Mutational analysis of a minibinder against an Asanoa oxidoreductase

This site asks a binder to satisfy charged, polar and nonpolar groups together: arginines and exposed loop backbone lie alongside aliphatic and aromatic side chains. The target is a deazaflavin-dependent oxidoreductase of the nitroreductase family, from Asanoa. All structures and outcomes here come from computation rather than measurement.

Target sequence: MAREATEIELTTIGRRTGQGHSIPVWFVREGKSTFLLPVGGANSQWYRNLRKNPTLKLGPTSAKARLITDRPTVDRVVEGFASKYGASDVNQYYPGVDVAVEVRDS

Starting binder, 91 residues: SEDEFFSELIKRFYEIRDKSIKYGEDEIEDDLIMMAIPRLKKKYPDVKGFKVEYTYDEENDIVIFRISAEKGSLELRMRGLSIFISVKRKN

Structure prediction before any mutation:
Amino acid sequence: MAREATEIELTTIGRRTGQGHSIPVWFVREGKSTFLLPVGGANSQWYRNLRKNPTLKLGPTSAKARLITDRPTVDRVVEGFASKYGASDVNQYYPGVDVAVEVRDS
Amino acid sequence: SEDEFFSELIKRFYEIRDKSIKYGEDEIEDDLIMMAIPRLKKKYPDVKGFKVEYTYDEENDIVIFRISAEKGSLELRMRGLSIFISVKRKN
């Protein structure tokens, strides 16, 4: 149950309100980085929040988003998600992925 | 059943909207919608042909989810804190 919902709490700053907005998201760790995928790609709400203000929290830890737009790197992140969560689910829930987000350890 | 699955999805989508309003959000988060769908689908293993499609209408700023199954589909359209839901039967 809890292990199957391997989610992390993402907090972004709302682009209209300036207030923190927290949601659970899927993630993949690779080395010292955590990678995130928005469901609607570049048009997802929290991705647009990060475009305006890249400050975020993953769980209790504050960090800064690195926005990924180059296709080869996005594809590699999607492969990591497919490996962790299953390719069928990833293809179904992320049908239009064109961006990713990297959060490096401080 | 498929009908029960769609009915419960509709209830969950309104619950997500209501929480977004309560917490002062400026729009409903796509990822909250997407996370709710497989959690609810697990309760309805008899639903077959399950598929989720996402579309963004950039001109009108409308996010569109289409959840399909064997006998019909459910379409969720959302903009900001407003949602519009329709169900369509294939028969």
């Amino acid at each position: 149950m809890a292990r199957e919902a391997t989610e992390i709490e993402l907090t972004t700053i709302g682009r209209r309100t300036g207030q923190g907005h927290s949601i659970p998201v899927w993630f993949v760790r690779e080395g010292k980085s955590t990678f995130l995928l928005p469901v609607g790609g570049a048009n997802s709400q929290w991705y647009r929040n990060l475009r305006k203000n890249p400050t975020l929290k993953l769980g209790p830890t504050s960090a800064k988003a690195r926005l990924i737009t180059d296709r080869p790197t996005v594809d590699r992140v999607v492969e990591g998600f497919a490996s962790k969560y299953g390719a069928s689910d990833v293809n179904q829930y992320y049908p239009g992925v064109d961006v990713a987000v990297e959060v490096r350890d401080s | 059943s498929e009908d029960e699955f769609f009915s419960e999805l509709i209830k969950r989508f309104y619950e997500i909207r209501d929480k977004s309003i309560k917490y002062g959000e400026d729009e409903i988060e796509d990822d909250l919608i997407m996370m709710a769908i497989p959690r609810l689908k697990k309760k309805y293993p008899d639903v077959k042909g399950f598929k989720v499609e996402y579309t963004y209408d950039e001109e009108n700023d409308i996010v569109i989810f289409r959840i399909s199954a064997e006998k019909g589909s459910l379409e969720l359209r959302m903009r900001g804190l407003s949602i519009f839901i329709s169900v369509k039967r294939k028969n």

The binder meets the target mainly through its second helix, the preceding loop and its first strand. Each mutant is made from, and compared with, the best design so far, called the reference. Target residues are labelled as such; all others belong to the binder.

1. The first mutation is tyrosine 56 to glutamate, in the first strand, where the ring rests against target Asn43. Predicted affinity falls, and the starting design remains the reference. The mutant has no reliable modelled pose, so any reason is tentative, but a negative charge may suit this packing position poorly.

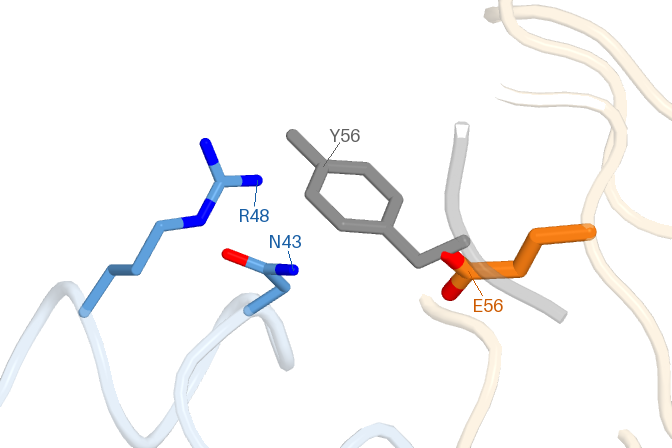
Tyrosine 56 to glutamate near target Asn43 and Arg48, with the old side chain gray, the new one orange and target residues blue. Only one of the repeated predictions is pictured each time, with dashes for its possible hydrogen bonds; the description keeps to bonds found in a majority of the models.

2. Lysine 51 to glutamate accompanies tyrosine 56 to valine; the old residues graze target Gln92 and contact target Asn43, respectively. Relative to the reference, the pair seems to leave predicted complex formation unaffected and is not kept. Glu51 makes no lasting contact, while Val56 still meets target Asn43, suggesting that this contact needs no aromatic ring.

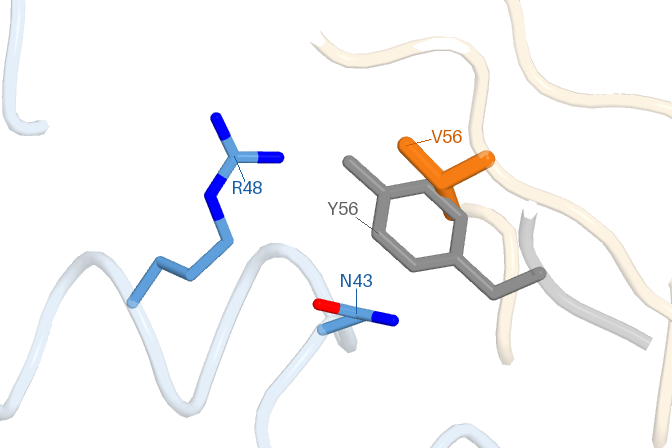
Tyrosine 56 to valine, with target Asn43 and Arg48.

3. This loop mutant combines aspartate 26 to phenylalanine with glutamate 29 to arginine. Asp26 touches target Arg16, while Glu29 lies against target Ile23 and Gln45 and hydrogen-bonds to target His21 and the backbone of target Trp46. In the model, the variant probably binds about as strongly, and it is set aside. Both new residues bond through their backbones to target Gln45, and Glu27 trades its salt bridge with target Arg15 for contacts with target Arg16. The loop may compensate by rearranging.

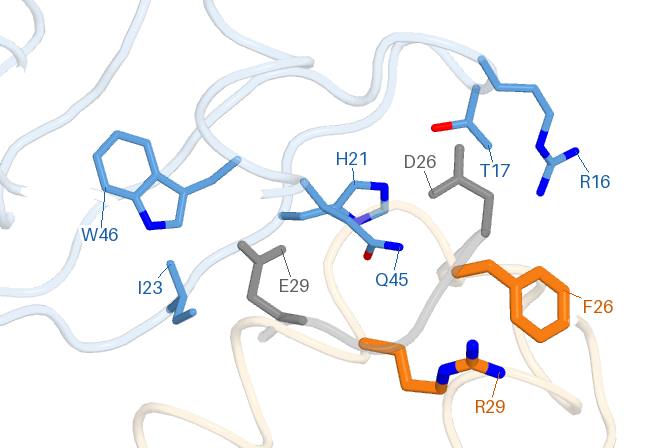
Aspartate 26 to phenylalanine and glutamate 29 to arginine, with target Arg16, His21, Gln45 and Trp46.

4. Phenylalanine 65 to lysine alters a second-strand residue with no persistent target contact. The mutation is about neutral for predicted binding and is not retained. Lys65 also stays clear of the target, which probably explains the result.

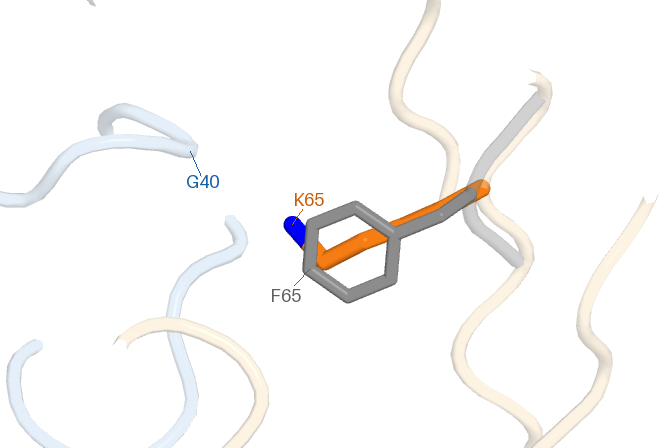
Phenylalanine 65 to lysine, with target Gly40 and the old binder overlaid on the new pose.

5. Isoleucine 28 to tyrosine is paired with leucine 32 to valine. Ile28 brushes target Gln45 from the loop, and Leu32 meets target Ile23 from the second helix. With both mutations in place, predicted affinity holds and the reference stands. Each replacement keeps its predecessor's contact, so exact size appears to matter little here.

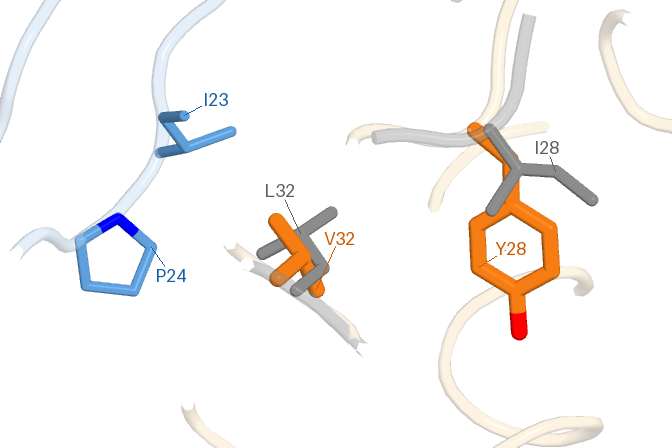
Isoleucine 28 to tyrosine and leucine 32 to valine, with target Ile23 and Pro24.

6. Phenylalanine 50 to tryptophan enlarges a loop residue that lies against target Gln92 and Tyr93 and bonds to the former through its backbone. Modelled complex formation seems unaffected, and phenylalanine stays. Trp50 keeps only the contact with target Tyr93, and the larger ring apparently adds nothing overall.

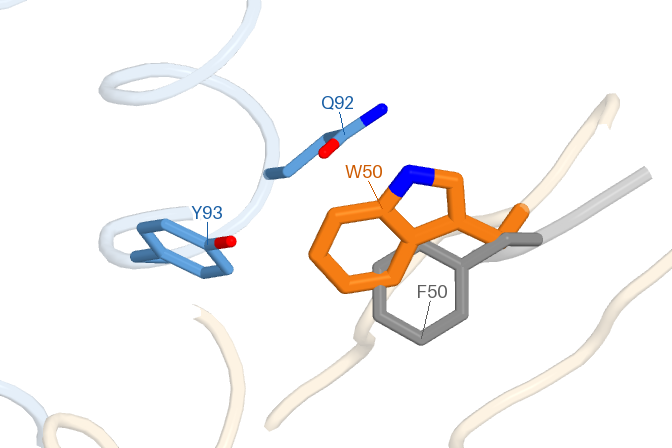
Phenylalanine 50 to tryptophan, with target Gln92 and Tyr93.

7. Aspartate 30 to serine and leucine 32 to glutamate change second-helix residues that touch target Ser44 and Ile23, respectively. The variant is predicted to bind far more strongly and becomes the reference. Ser30 hydrogen-bonds to target Gln45 through both backbone and side chain, while Glu32 extends along target Ile23 and Pro24. Lys19 gains a bond to the backbone of target Ser22, and Asp31 reaches target Pro38. The helix may be better seated, although this pair cannot assign the credit to either mutation.

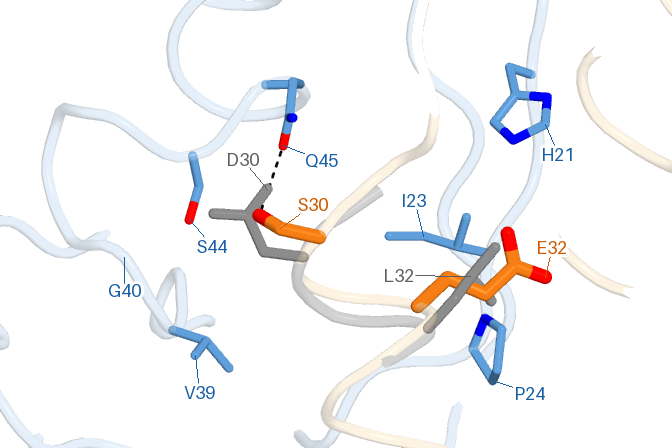
Aspartate 30 to serine and leucine 32 to glutamate, with target Ile23, Pro24, Ser44 and Gln45.

8. Methionine 34 to arginine replaces a helix residue nestled against target Val39 and Tyr93. The mutation is a heavy loss for predicted binding and is discarded. Arg34 keeps both contacts, reaches target Trp26 and hydrogen-bonds to target Tyr94. These additions probably cannot repay the cost of placing a charge among largely nonpolar groups.

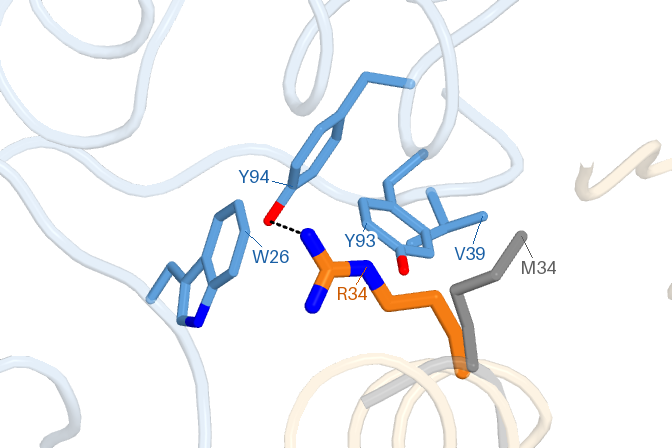
Methionine 34 to arginine, with target Trp26, Val39, Tyr93 and Tyr94.

9. Glutamate 32 to isoleucine changes the side chain lying along target Ile23 and Pro24. Predicted affinity falls sharply, so Glu32 stays. Ile32 reaches only target Ile23, and the recently gained contacts of Lys19 and Asp31 disappear. This single mutation shows that glutamate matters in the Ser30 background, perhaps for its flexible reach and polar tip.

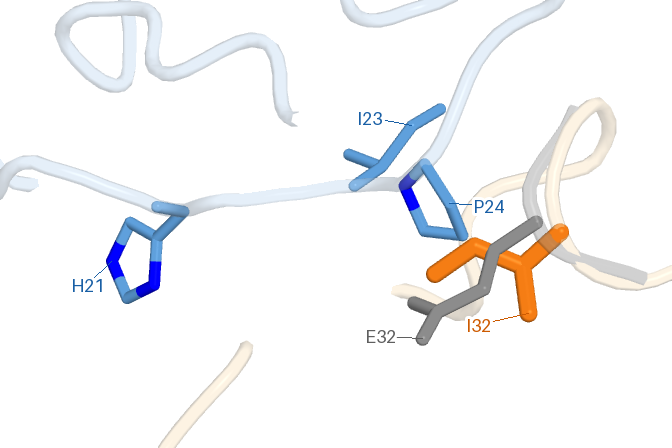
Glutamate 32 to isoleucine, with target His21, Ile23 and Pro24.

10. Phenylalanine 50 to glycine removes the ring beside target Gln92 and Tyr93. Relative to the reference, it seems to strongly disfavor modelled complex formation and is rejected. Gly49, Gly50 and Val52 form backbone hydrogen bonds to target Gln92, but the ring's packing is gone. Beyond that loss, a second consecutive glycine may leave the loop too flexible.

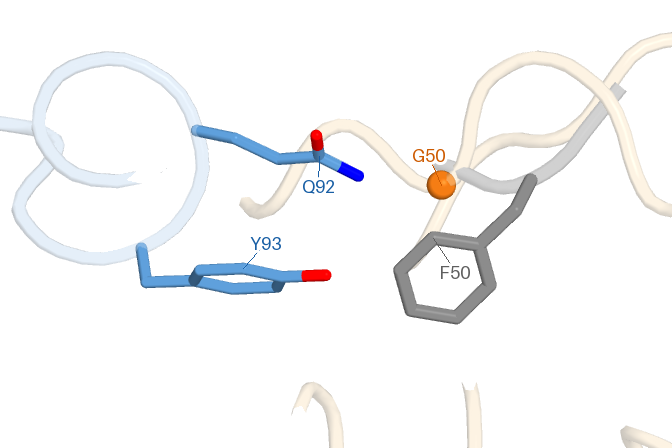
Phenylalanine 50 to glycine, with target Gln92 and Tyr93.

11. Glutamate 25 to isoleucine alters a loop residue resting on target His21. The variant probably binds more strongly, by prediction, and becomes the reference. Ile25 keeps that contact, while Asp26 meets target Thr17, Glu29 regains its bond to target His21, and Asp61 forms a salt bridge with target Arg48. A branched, uncharged residue may steady this very acidic loop.

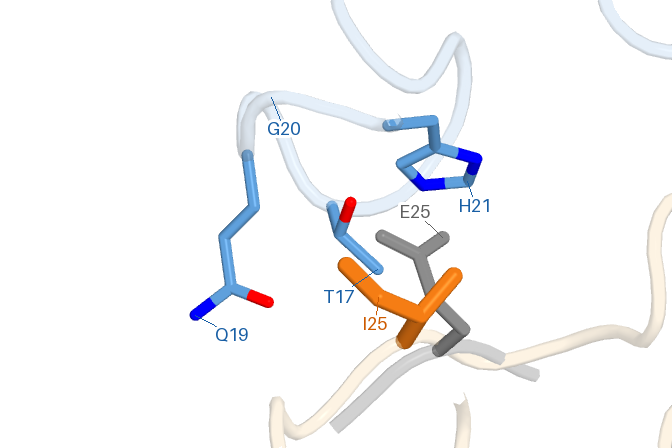
Glutamate 25 to isoleucine, with target Thr17, Gln19, Gly20 and His21.

12. Tyrosine 14 to lysine comes with tyrosine 54 to arginine. Tyr14, in the first helix, has no lasting target contact, while Tyr54 covers target Gly40 from the first strand. The pair is a large setback for predicted binding and is dropped. Lys14 stays off the target, Arg54 only skims target Val39 and Gly40, and Glu27 loses its salt bridges to target Arg15 and Arg16. Either lost ring packing or a disturbed binder fold could be responsible.

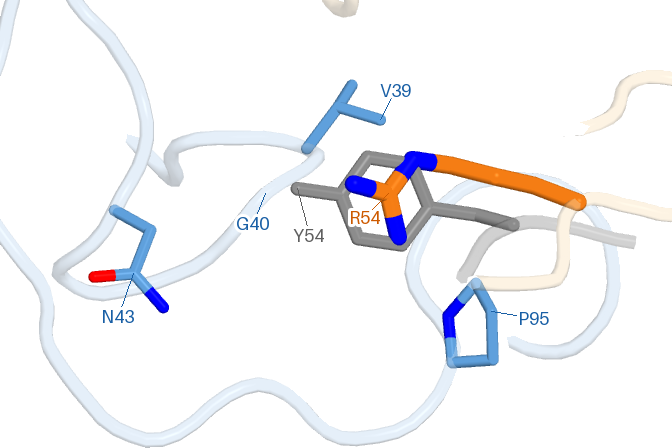
Tyrosine 54 to arginine, with target Val39, Gly40, Asn43 and Pro95.

13. Glutamate 29 to tryptophan joins methionine 34 to glutamine. Glu29 touches target Ile23 and bonds to target His21 and the backbone of target Trp46; Met34 contacts target Val39 and Tyr93. With both mutations, computed affinity falls steeply, and the reference stands. No dependable pose emerges to explain why. Polarity at position 34 would fit mutant 8, but the bulk of Trp29 may also contribute.

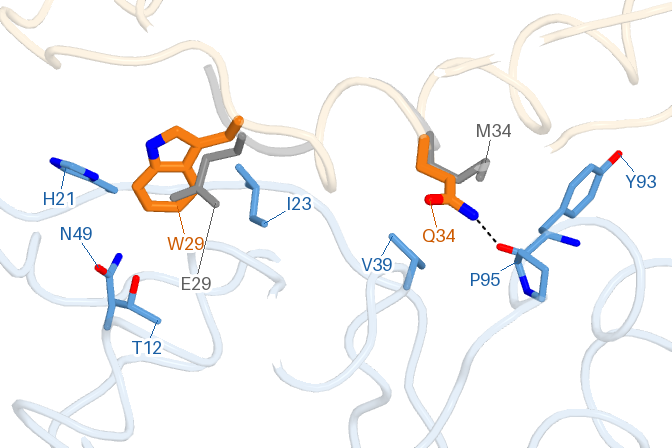
Glutamate 29 to tryptophan and methionine 34 to glutamine, with target His21, Ile23, Val39 and Tyr93.

14. Proline 38 to tyrosine is combined with phenylalanine 50 to threonine. The binder's Pro38 meets target Trp26 and Tyr93 from the second helix, and Phe50 meets target Gln92 and Tyr93. Predicted complex formation seems unchanged, and neither mutation is kept. Tyr38 retains proline's partners and adds a hydrogen bond to target Asp89, while Thr50 makes no persistent contact. Gain and loss may cancel, or threonine may support the loop where glycine cannot.

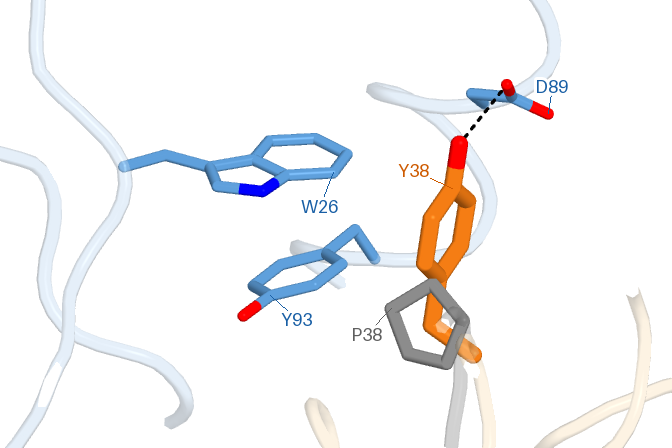
Proline 38 to tyrosine, with target Trp26, Asp89 and Tyr93.

15. Tyrosine 23 to leucine accompanies proline 38 to isoleucine. Tyr23 grazes target Gln19 from the first helix, and the proline lies against target Trp26 and Tyr93. The variant is expected to bind more strongly and becomes the reference. Leu23 has no lasting target contact, Ile38 keeps both aromatic partners, and Met35 reaches target Glu7. Isoleucine may give a more regular helix while preserving nonpolar packing, but its effect is not separated from that of Leu23.

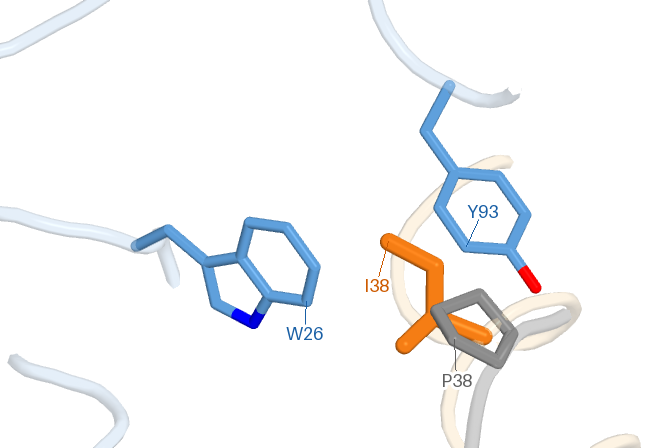
Proline 38 to isoleucine, with target Trp26 and Tyr93.

16. Serine 20 to glutamine is paired with glutamate 32 to tryptophan. Ser20 brushes target His21 from the first helix, while Glu32 now hydrogen-bonds to that histidine and touches target Ile23. The pair is a loss for predicted binding and is not adopted. Gln20 makes no lasting contact, and Trp32 covers target Ile23 and Pro24 without the hydrogen bond. As in mutant 9, nonpolar packing seems a poor substitute for glutamate, though Gln20 may share the cost.

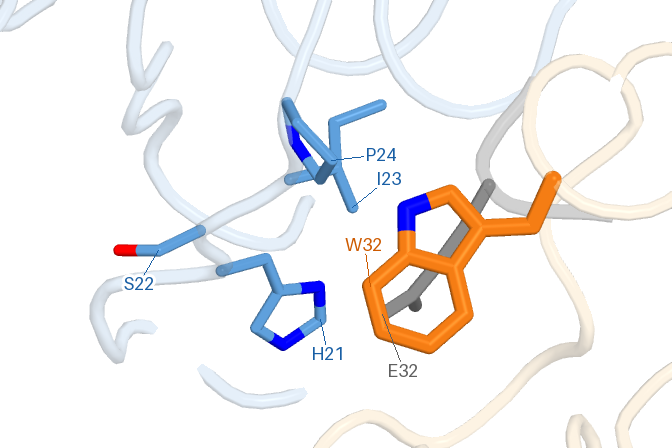
Glutamate 32 to tryptophan, with target His21, Ser22, Ile23 and Pro24.

Mutant 15 is the best design overall, with a confidently modelled interface and far better predicted binding than the start. It carries tyrosine 23 to leucine, glutamate 25 to isoleucine, aspartate 30 to serine, leucine 32 to glutamate and proline 38 to isoleucine.

Final sequence: SEDEFFSELIKRFYEIRDKSIKLGIDEIESDEIMMAIIRLKKKYPDVKGFKVEYTYDEENDIVIFRISAEKGSLELRMRGLSIFISVKRKN

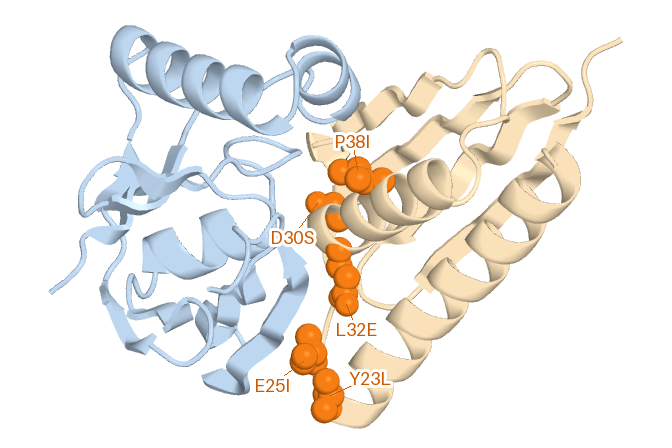
The final complex, with the target pale blue, the binder pale orange and side chains that differ from the start as orange spheres.

The predictions favor a helix with a polar beginning and a nonpolar middle. Ser30 bonds to target Gln45, Asp31 to target Val39, Ser44 and Trp46, and Glu32 to target His21. Met34, Met35 and Ile38 then cover the surface around target Trp26, Val39 and Tyr93, flanked by Phe50, Val52 and Tyr54. Ile25 suits target His21 better than glutamate does. At the edges, Asp26, Glu27 and Asp61 pair with target arginines and Arg39 with target Glu7, although no mutant isolates these salt bridges.

The predictions disfavor arginine at binder position 34, glycine at 50, glutamate at 56 and nonpolar replacements for Glu32. Glutamine at 34 and arginine at 54 are also suspect, though seen only in double mutants. Overall, they favor side chains that match the local polarity of the target over those that merely add contacts.